# Shaping a minibinder for a hemerythrin domain protein

An arginine stands out on one helix of the target, a hemerythrin domain-containing protein from Sphingomonadales. It offers a long stem for packing and a charged tip for polar bonds, next to a patch of leucine and methionine side chains.

Target sequence: MNEAPVSYEKLIAEHGVIDAALARLAVLVKDDEPDLPGVILALSDLSSELSAHLAHEDGFLYSRMLTNGTPEGQAAAQTFIAEFAELRHDWGLYLGEWNRECIAGNWAQFRQETDAMIARFAGRVAVENNLLYTMALRIGVITLRHTG

Starting binder, 94 residues: RRRRRFRRRFRRRRSKRGKMTAIGQLLLLAAEAGLSDDIFDRLVALYFRAYRASDDDADELAAIAREIIRLLDEVMDSISPDHNGVADDILGLD

The two are predicted to dock like this:
């Protein structure tokens, strides 16, 4: 049973990559003129980073947080995990809706929905950085640094 | 002197997002310094209170701001001198 080391620093670094991908997409959708190749590349990069990161969290981190720590900490984890499942579902619908042709034909609506999705992922990253990862650190599910 | 500077920085975080970041910094410091479950659980509860607060509920946000400062004081009173460098690193971020 080999698990990759999981540390607070590594998780925060992965969020940095996701934040950068979100920022690149945000810049593209602020322009009145669509850059379709740029948008498609930015969405592909974001989707790849999110898919890998979110799958690892579900398989390791959150199951342990639901059964460890104080009852108050577990209740907080349950609340946010439920919200994250809703976000993951909506992300799937969003990706299914917005192919190249749809984006090209509906730029204003795409910008609006993309801004909302970026805000929801930024919100998730903030909750994980500020609360959930610090709770995981406190209860010993993760360490601050990889110690080897 | 150092605590006065930290209080000033935390008071400048007037937005809901800024307050949640400030509470997150205190949570990280409390975890690193191994502070009591009582302090940590109160920070968790305060984070959740801020998360649920409406952006335009000025009275609730002001109440949260006061509790952030109270918990900052308790955290700083509880850390050992050995953690002063960690506190500076964590709480010195904008």
């Amino acid at each position: 049973m080999n698990e990759a080391p999981v540390s607070y620093e590594k998780l925060i670094a992965e969020h940095g990559v996701i934040d950068a991908a979100l920022a690149r997409l945000a810049v593209l959708v602020k322009d009145d003129e669509p850059d379709l190749p740029g948008v498609i590349l930015a969405l592909s990069d974001l989707s790849s980073e999110l898919s890998a990161h979110l799958a690892h969290e579900d398989g390791f981190l959150y199951s342990r947080m639901l059964t460890n720590g104080t009852p108050e900490g577990q209740a907080a984890a349950q609340t946010f995990i439920a919200e994250f499942a809703e976000l993951r579902h909506d992300w799937g619908l969003y990706l299914g809706e917005w192919n190249r042709e749809c984006i090209a034909g509906n730029w204003a609506q795409f910008r609006q929905e993309t801004d909302a999705m970026i805000a929801r992922f930024a919100g998730r990253v903030a909750v994980e950085n500020n609360l959930l990862y610090t709770m995981a650190l406190r209860i010993g599910v993760i360490t601050l640094r990889h110690t080897g | 002197r150092r605590r006065r500077r930290f209080r000033r920085r935390f008071r400048r975080r007037r937005s809901k997002r800024g307050k949640m970041t400030a509470i997150g910094q205190l949570l990280l410091l409390a975890a690193e310094a191994g502070l009591s479950d009582d302090i940590f659980d109160r920070l968790v509860a305060l984070y959740f209170r801020a998360y649920r607060a409406s952006d335009d509920d000025a009275d609730e946000l002001a109440a949260i701001a006061r509790e952030i400062i109270r918990l900052l004081d308790e955290v700083m009173d509880s850390i050992s001198p050995d953690h002063n460098g960690v506190a500076d690193d964590i709480l010195g971020l904008d």

All structures and binding effects here are computed, not measured, and may be mistaken. Each candidate is made from the baseline, the best design so far, and compared with it. Substitutions are always in the binder, and the residues they contact belong to the target.

## 1. G34V+F40P+A45H

Binder F40 rests against M135 and R138, while G34 grazes R138 and A45 grazes E72. Is the predicted effect of G34V+F40P+A45H on affinity enhancing, neutral or detrimental?

Result: Strongly detrimental. The candidate cannot be placed reliably on the target. Proline may disrupt helix 3 while removing an aromatic contact, though the other substitutions could contribute.

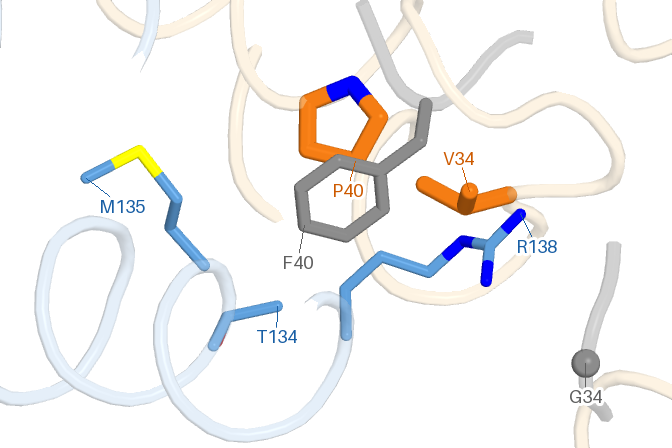
F40P and G34V near target T134, M135 and R138, with old side chains gray, new ones orange and target residues blue. Here and below, any dashes link polar atoms that lie close in one sampled model; the description keeps to bonds found in a majority of the models.

## 2. L27K+E32K

On binder helix 2, L27 touches L131 and T134, and E32 touches L144. Is L27K+E32K a good or a bad idea for binding?

Result: A bad idea; predicted binding drops sharply, and no dependable complex emerges. A charge beside the nonpolar L131 is a plausible cost, but it cannot be separated from the charge reversal at 32.

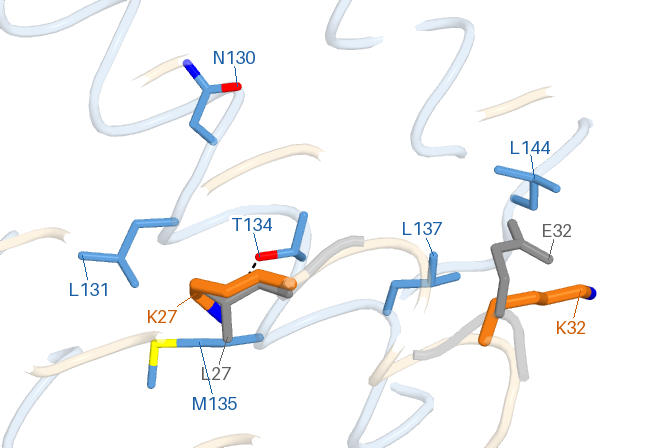
L27K and E32K with target L131, T134, L137 and L144.

## 3. F40W+A45R

On binder helix 3, F40 lies against M135 and R138, and A45 only brushes E72. Does F40W+A45R strengthen the binder's hold?

Result: Yes, predicted binding strengthens, and this becomes the baseline. W40 keeps the old contacts and adds T70 and T134, while R45 forms a salt bridge with E72. Binder D41 and V44 also settle against E72. The broader ring and the new charge pair may both help.

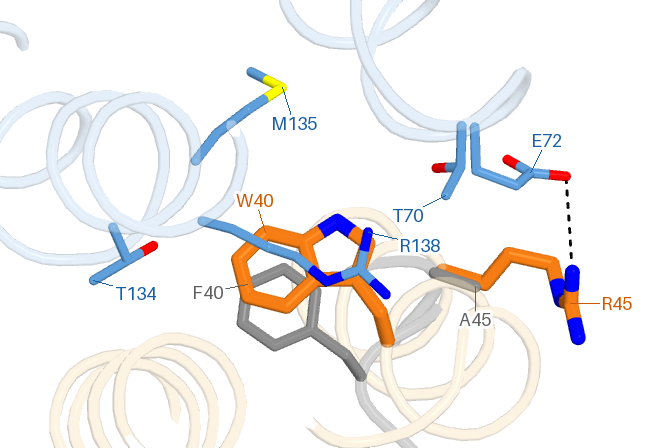
F40W and A45R with target T70, E72, T134, M135 and R138.

## 4. G24D+A31P+Y51T

Binder G24 skims N130 and T134, and A31 nestles against L137 and R138. Y51 contacts F80 and V127 and hydrogen-bonds to E83. Relative to the baseline, is G24D+A31P+Y51T predicted to bind more tightly or more loosely?

Result: Far more loosely, with no trustworthy bound arrangement. Proline may distort helix 2, and threonine is probably too short to replace the tyrosine's contacts.

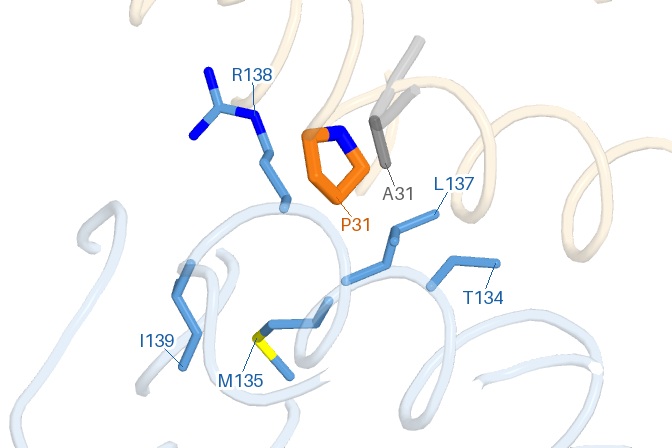
A31P, laid onto the earlier design's pose, near target T134, L137 and R138.

## 5. G24S+L27G+A31E

Along binder helix 2, G24 lightly meets N130 and T134, L27 covers L131 and T134, and A31 faces L137 and R138. How should the computed effect of G24S+L27G+A31E be classified?

Result: Strongly detrimental. The binder's position becomes uncertain. Stripping away the leucine side chain and putting a charge near L137 could each undermine this helix's fit.

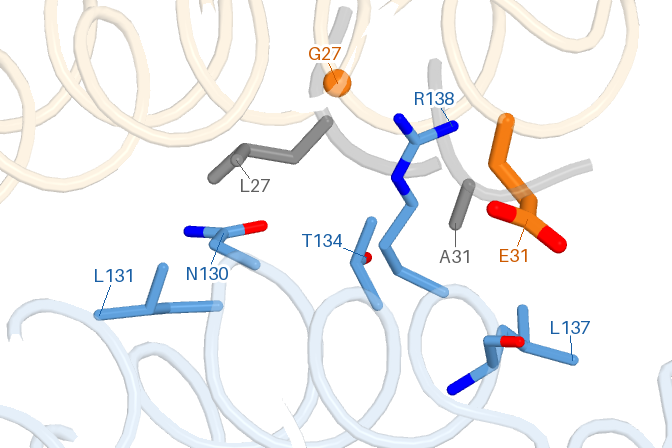
A31E and L27G with target L131, T134, L137 and R138.

## 6. L28V+A31L

Binder L28 leans on Y8 and T134, and A31 on L137 and R138. What about L28V+A31L: good idea or bad?

Result: Bad; modelled binding falls steeply. V28 no longer reaches Y8. L31 keeps alanine's partners and binder F48 gains L131, but E32 loses L144, D37 loses T70, and L35 loses its backbone hydrogen bond to R138. Extra bulk at 31 may pry the neighbouring loop away.

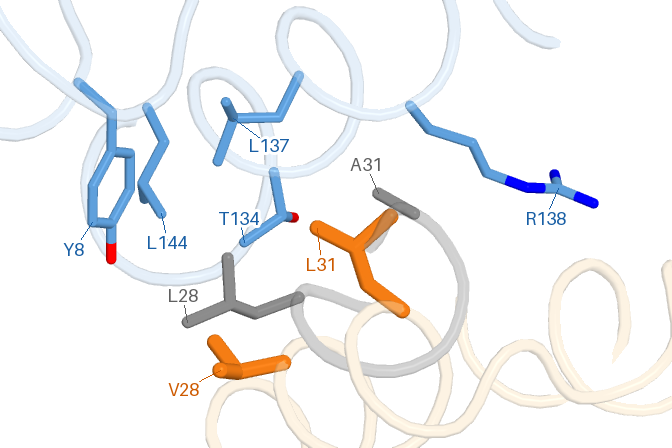
A31L and L28V with target Y8, T134, L137, R138 and L144.

## 7. G24S+L27Q+D37Q

Binder G24 grazes N130 and T134, L27 meets L131 and T134, and D37 touches T70 and forms a salt bridge with R138. Does G24S+L27Q+D37Q strengthen binding?

Result: No, predicted binding gets much weaker, and the complex cannot be modelled with confidence. Neutral Q37 cannot form the salt bridge, and polar Q27 probably suits L131 poorly.

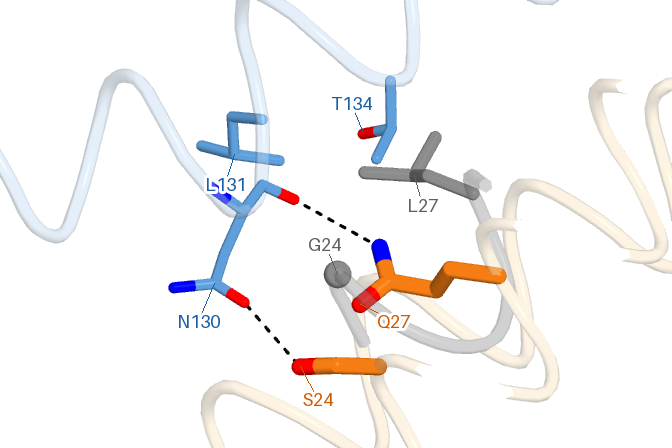
L27Q and G24S with target N130, L131 and T134.

## 8. G24K+R45E

Binder G24 makes glancing contact with N130 and T134, while R45 pairs with E72. Is G24K+R45E expected to be a tighter or a looser binder than the baseline?

Result: Much looser. K24 lies against N130, but E45 has no lasting target contact, plausibly because E72 repels it. Binder F48 gains L131 as L27 loses it, and D37 and W40 both leave T70. Either substitution could drive these shifts.

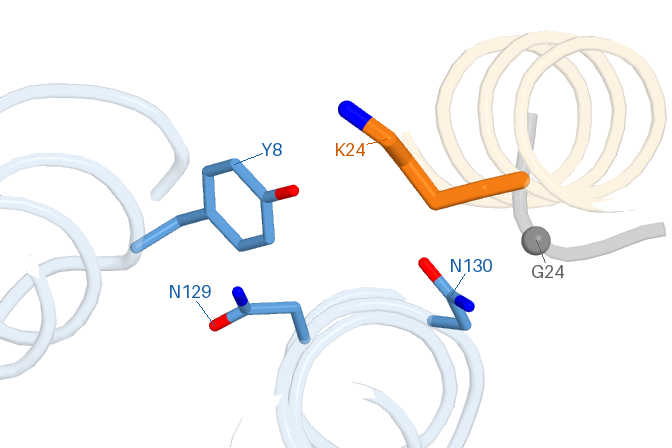
G24K with target Y8, N129 and N130.

## 9. R17S+T21K+F48M

Binder R17 has no persistent target contact, T21 just reaches N130, and F48 on helix 3 sits against A76, T79 and F80. Is R17S+T21K+F48M enhancing, neutral or detrimental for predicted affinity?

Result: Enhancing, and all three substitutions join the baseline. S17 still has no stable partner, K21 only grazes N130, and M48 keeps A76 and F80 but not T79. Flexible methionine may fit more comfortably, but the contacts do not explain the gain.

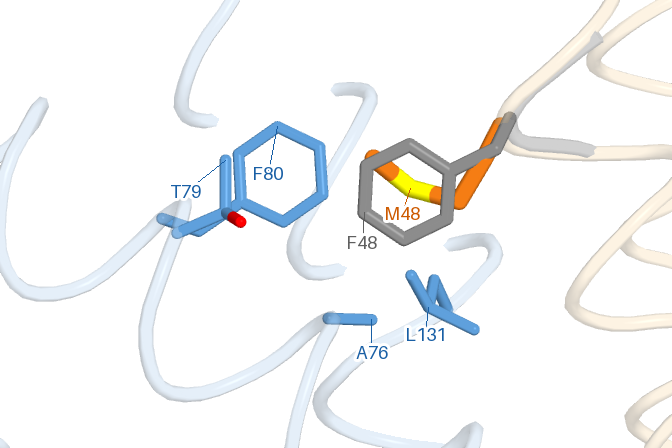
F48M with target A76, T79, F80 and L131.

## 10. L27F+D89E

Binder L27 rests on L131 and T134, and D89 on helix 5 forms a salt bridge with R145. Is L27F+D89E a good or a bad idea?

Result: Neither, really. Predicted binding holds about steady, and the baseline stays. F27 and E89 keep the same partners, suggesting that both preserve the chemistry that matters. Elsewhere, binder E32 gains L137, D41 hydrogen-bonds to the E72 backbone, and V44 trades L131 for G73.

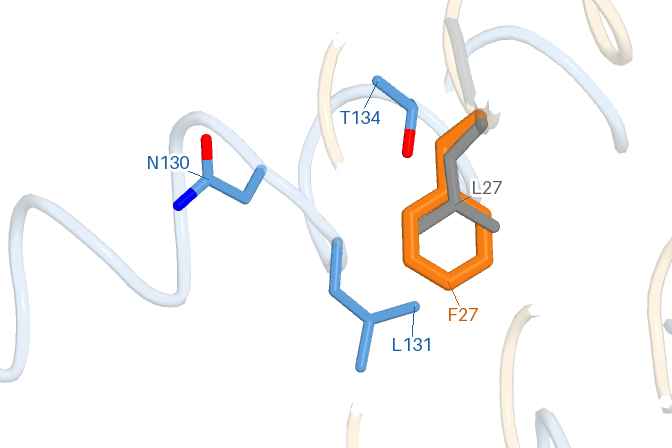
L27F with target N130, L131 and T134.

## 11. K21I+D41Y

Binder K21 brushes N130, while D41 hydrogen-bonds to T70 and touches E72. Does K21I+D41Y give a firmer hold?

Result: No, computed binding gets weaker. I21 remains peripheral, and Y41 keeps the old contacts and adds G73. However, binder D37 and W40 lose T70, and V44 loses E72, so the large ring may be displacing its neighbours.

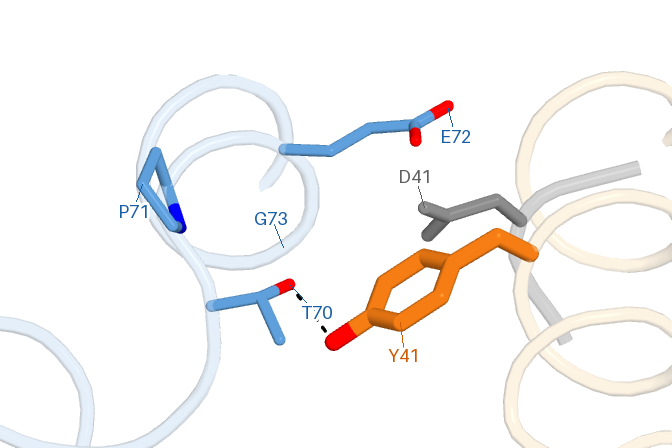
D41Y with target T70, P71, E72 and G73.

## 12. G24Q+A31V

Binder G24 scarcely reaches N130 and T134, and A31 tucks against L137 and R138. Is G24Q+A31V modelled as tighter or looser than the baseline?

Result: Looser. Q24 meets N130, V31 retains alanine's partners, and binder D41 gains a hydrogen bond to the E72 backbone. Yet binder E32 loses L144, and D89 loses its salt bridge to R145. Larger side chains may keep helix 2 from seating closely.

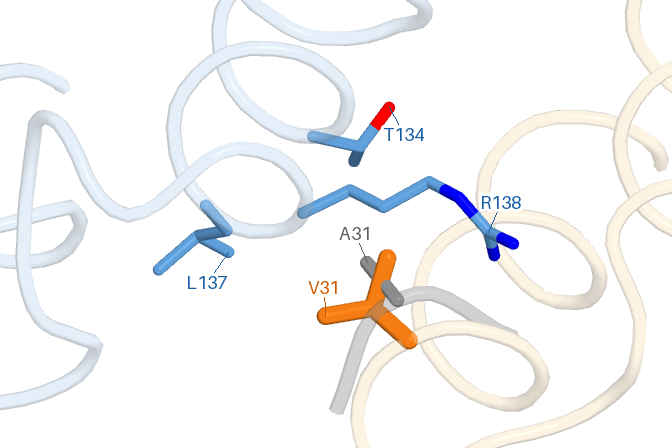
A31V with target T134, L137 and R138.

## 13. L27K+L35H

Binder L27 contacts L131 and T134, and the backbone of loop residue L35 hydrogen-bonds to R138. Is the expected effect of L27K+L35H enhancing, neutral or detrimental?

Result: Strongly detrimental. Both positions keep their contacts, and K27 adds a hydrogen bond to T134, but binder W40 loses T70 and D89 parts from R145. The new bond probably cannot repay the cost of shielding lysine's charge from water, although H35 may share responsibility.

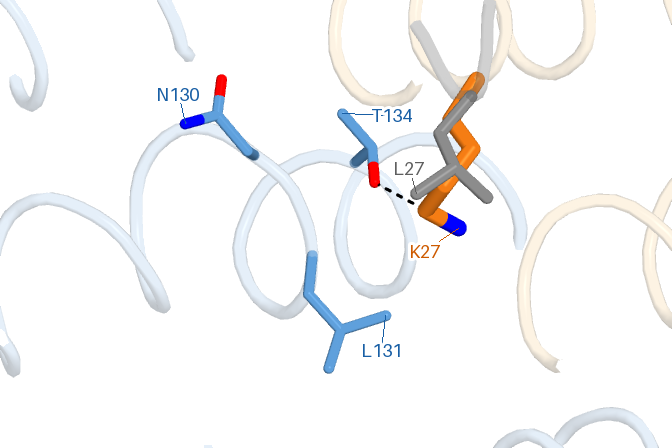
L27K with target N130, L131 and T134.

## 14. A31E+Y47K+Y51F

Binder A31 adjoins L137 and R138, Y47 covers N130 and L131, and Y51 meets F80 and V127 while hydrogen-bonding to E83. Good idea or bad idea, A31E+Y47K+Y51F?

Result: A bad idea; predicted binding drops a long way, leaving no reliable placement. Charges at 31 and 47 probably disturb nonpolar packing, and F51 lacks the hydroxyl that bonds to E83.

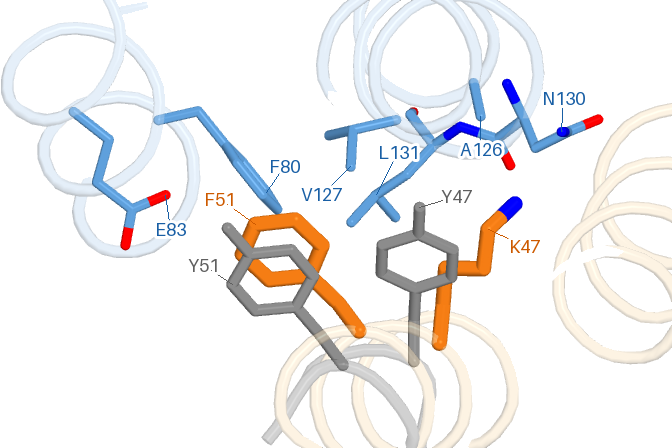
Y47K and Y51F with target F80, E83, V127, N130 and L131.

## 15. L28I+Y47F+D89E

Binder L28 touches Y8 and T134, Y47 lies over N130 and L131, and D89 pairs with R145. Does L28I+Y47F+D89E strengthen the hold?

Result: No, predicted binding stays roughly where it was, and the baseline is unchanged. I28 adds L137, F47 adds V127, and E89 keeps the salt bridge, while binder M48 loses A76. The hydroxyl at 47 seems dispensable in this combination.

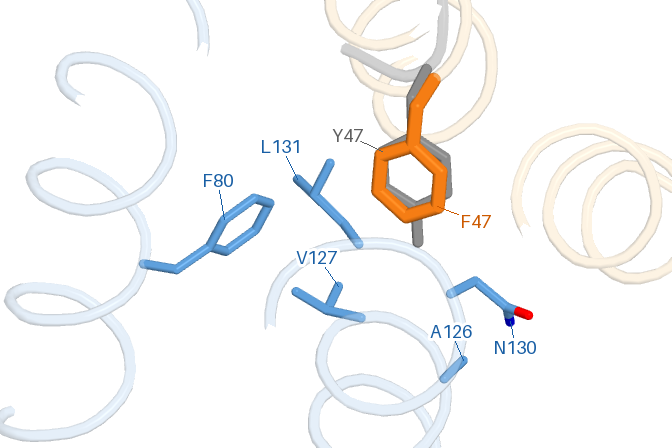
Y47F with target F80, V127, N130 and L131.

## What the target wants

The best design is candidate 9, which carries R17S+T21K+F40W+A45R+F48M and is predicted to bind far better than the start.

Final sequence: RRRRRFRRRFRRRRSKSGKMKAIGQLLLLAAEAGLSDDIWDRLVRLYMRAYRASDDDADELAAIAREIIRLLDEVMDSISPDHNGVADDILGLD

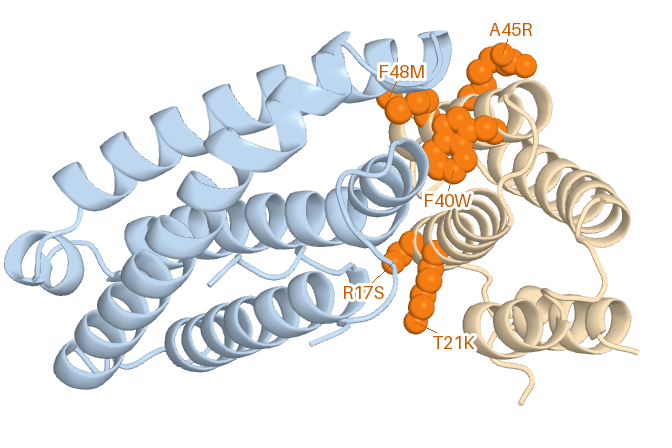
The whole final complex, with the target pale blue, the binder pale orange and side chains that differ from the start as orange spheres.

The predictions favor an interface carried by binder helices 2 and 3. On helix 2, they favor nonpolar side chains at 27 and 28 against target L131, T134 and Y8, with glycine at 24 and alanine at 31. Every candidate that enlarges 24 or 31 fares worse, though always alongside other substitutions.

On helix 3, they favor tryptophan at 40 against target M135 and R138, together with arginine at 45 opposite E72. Aromatic rings at 47 and 51 and methionine at 48 cover the surface around target L131, V127 and F80. The favored polar contacts join binder D37 and the L35 backbone to R138, D41 to T70, Y51 to E83, and either acid at 89 to R145.

The predictions argue against proline in these helices, glycine or polar side chains at 27, bulk at 24, 31 or 41, and an acid at 45. Since no substitution is tried alone, each of these preferences is an inference from combinations.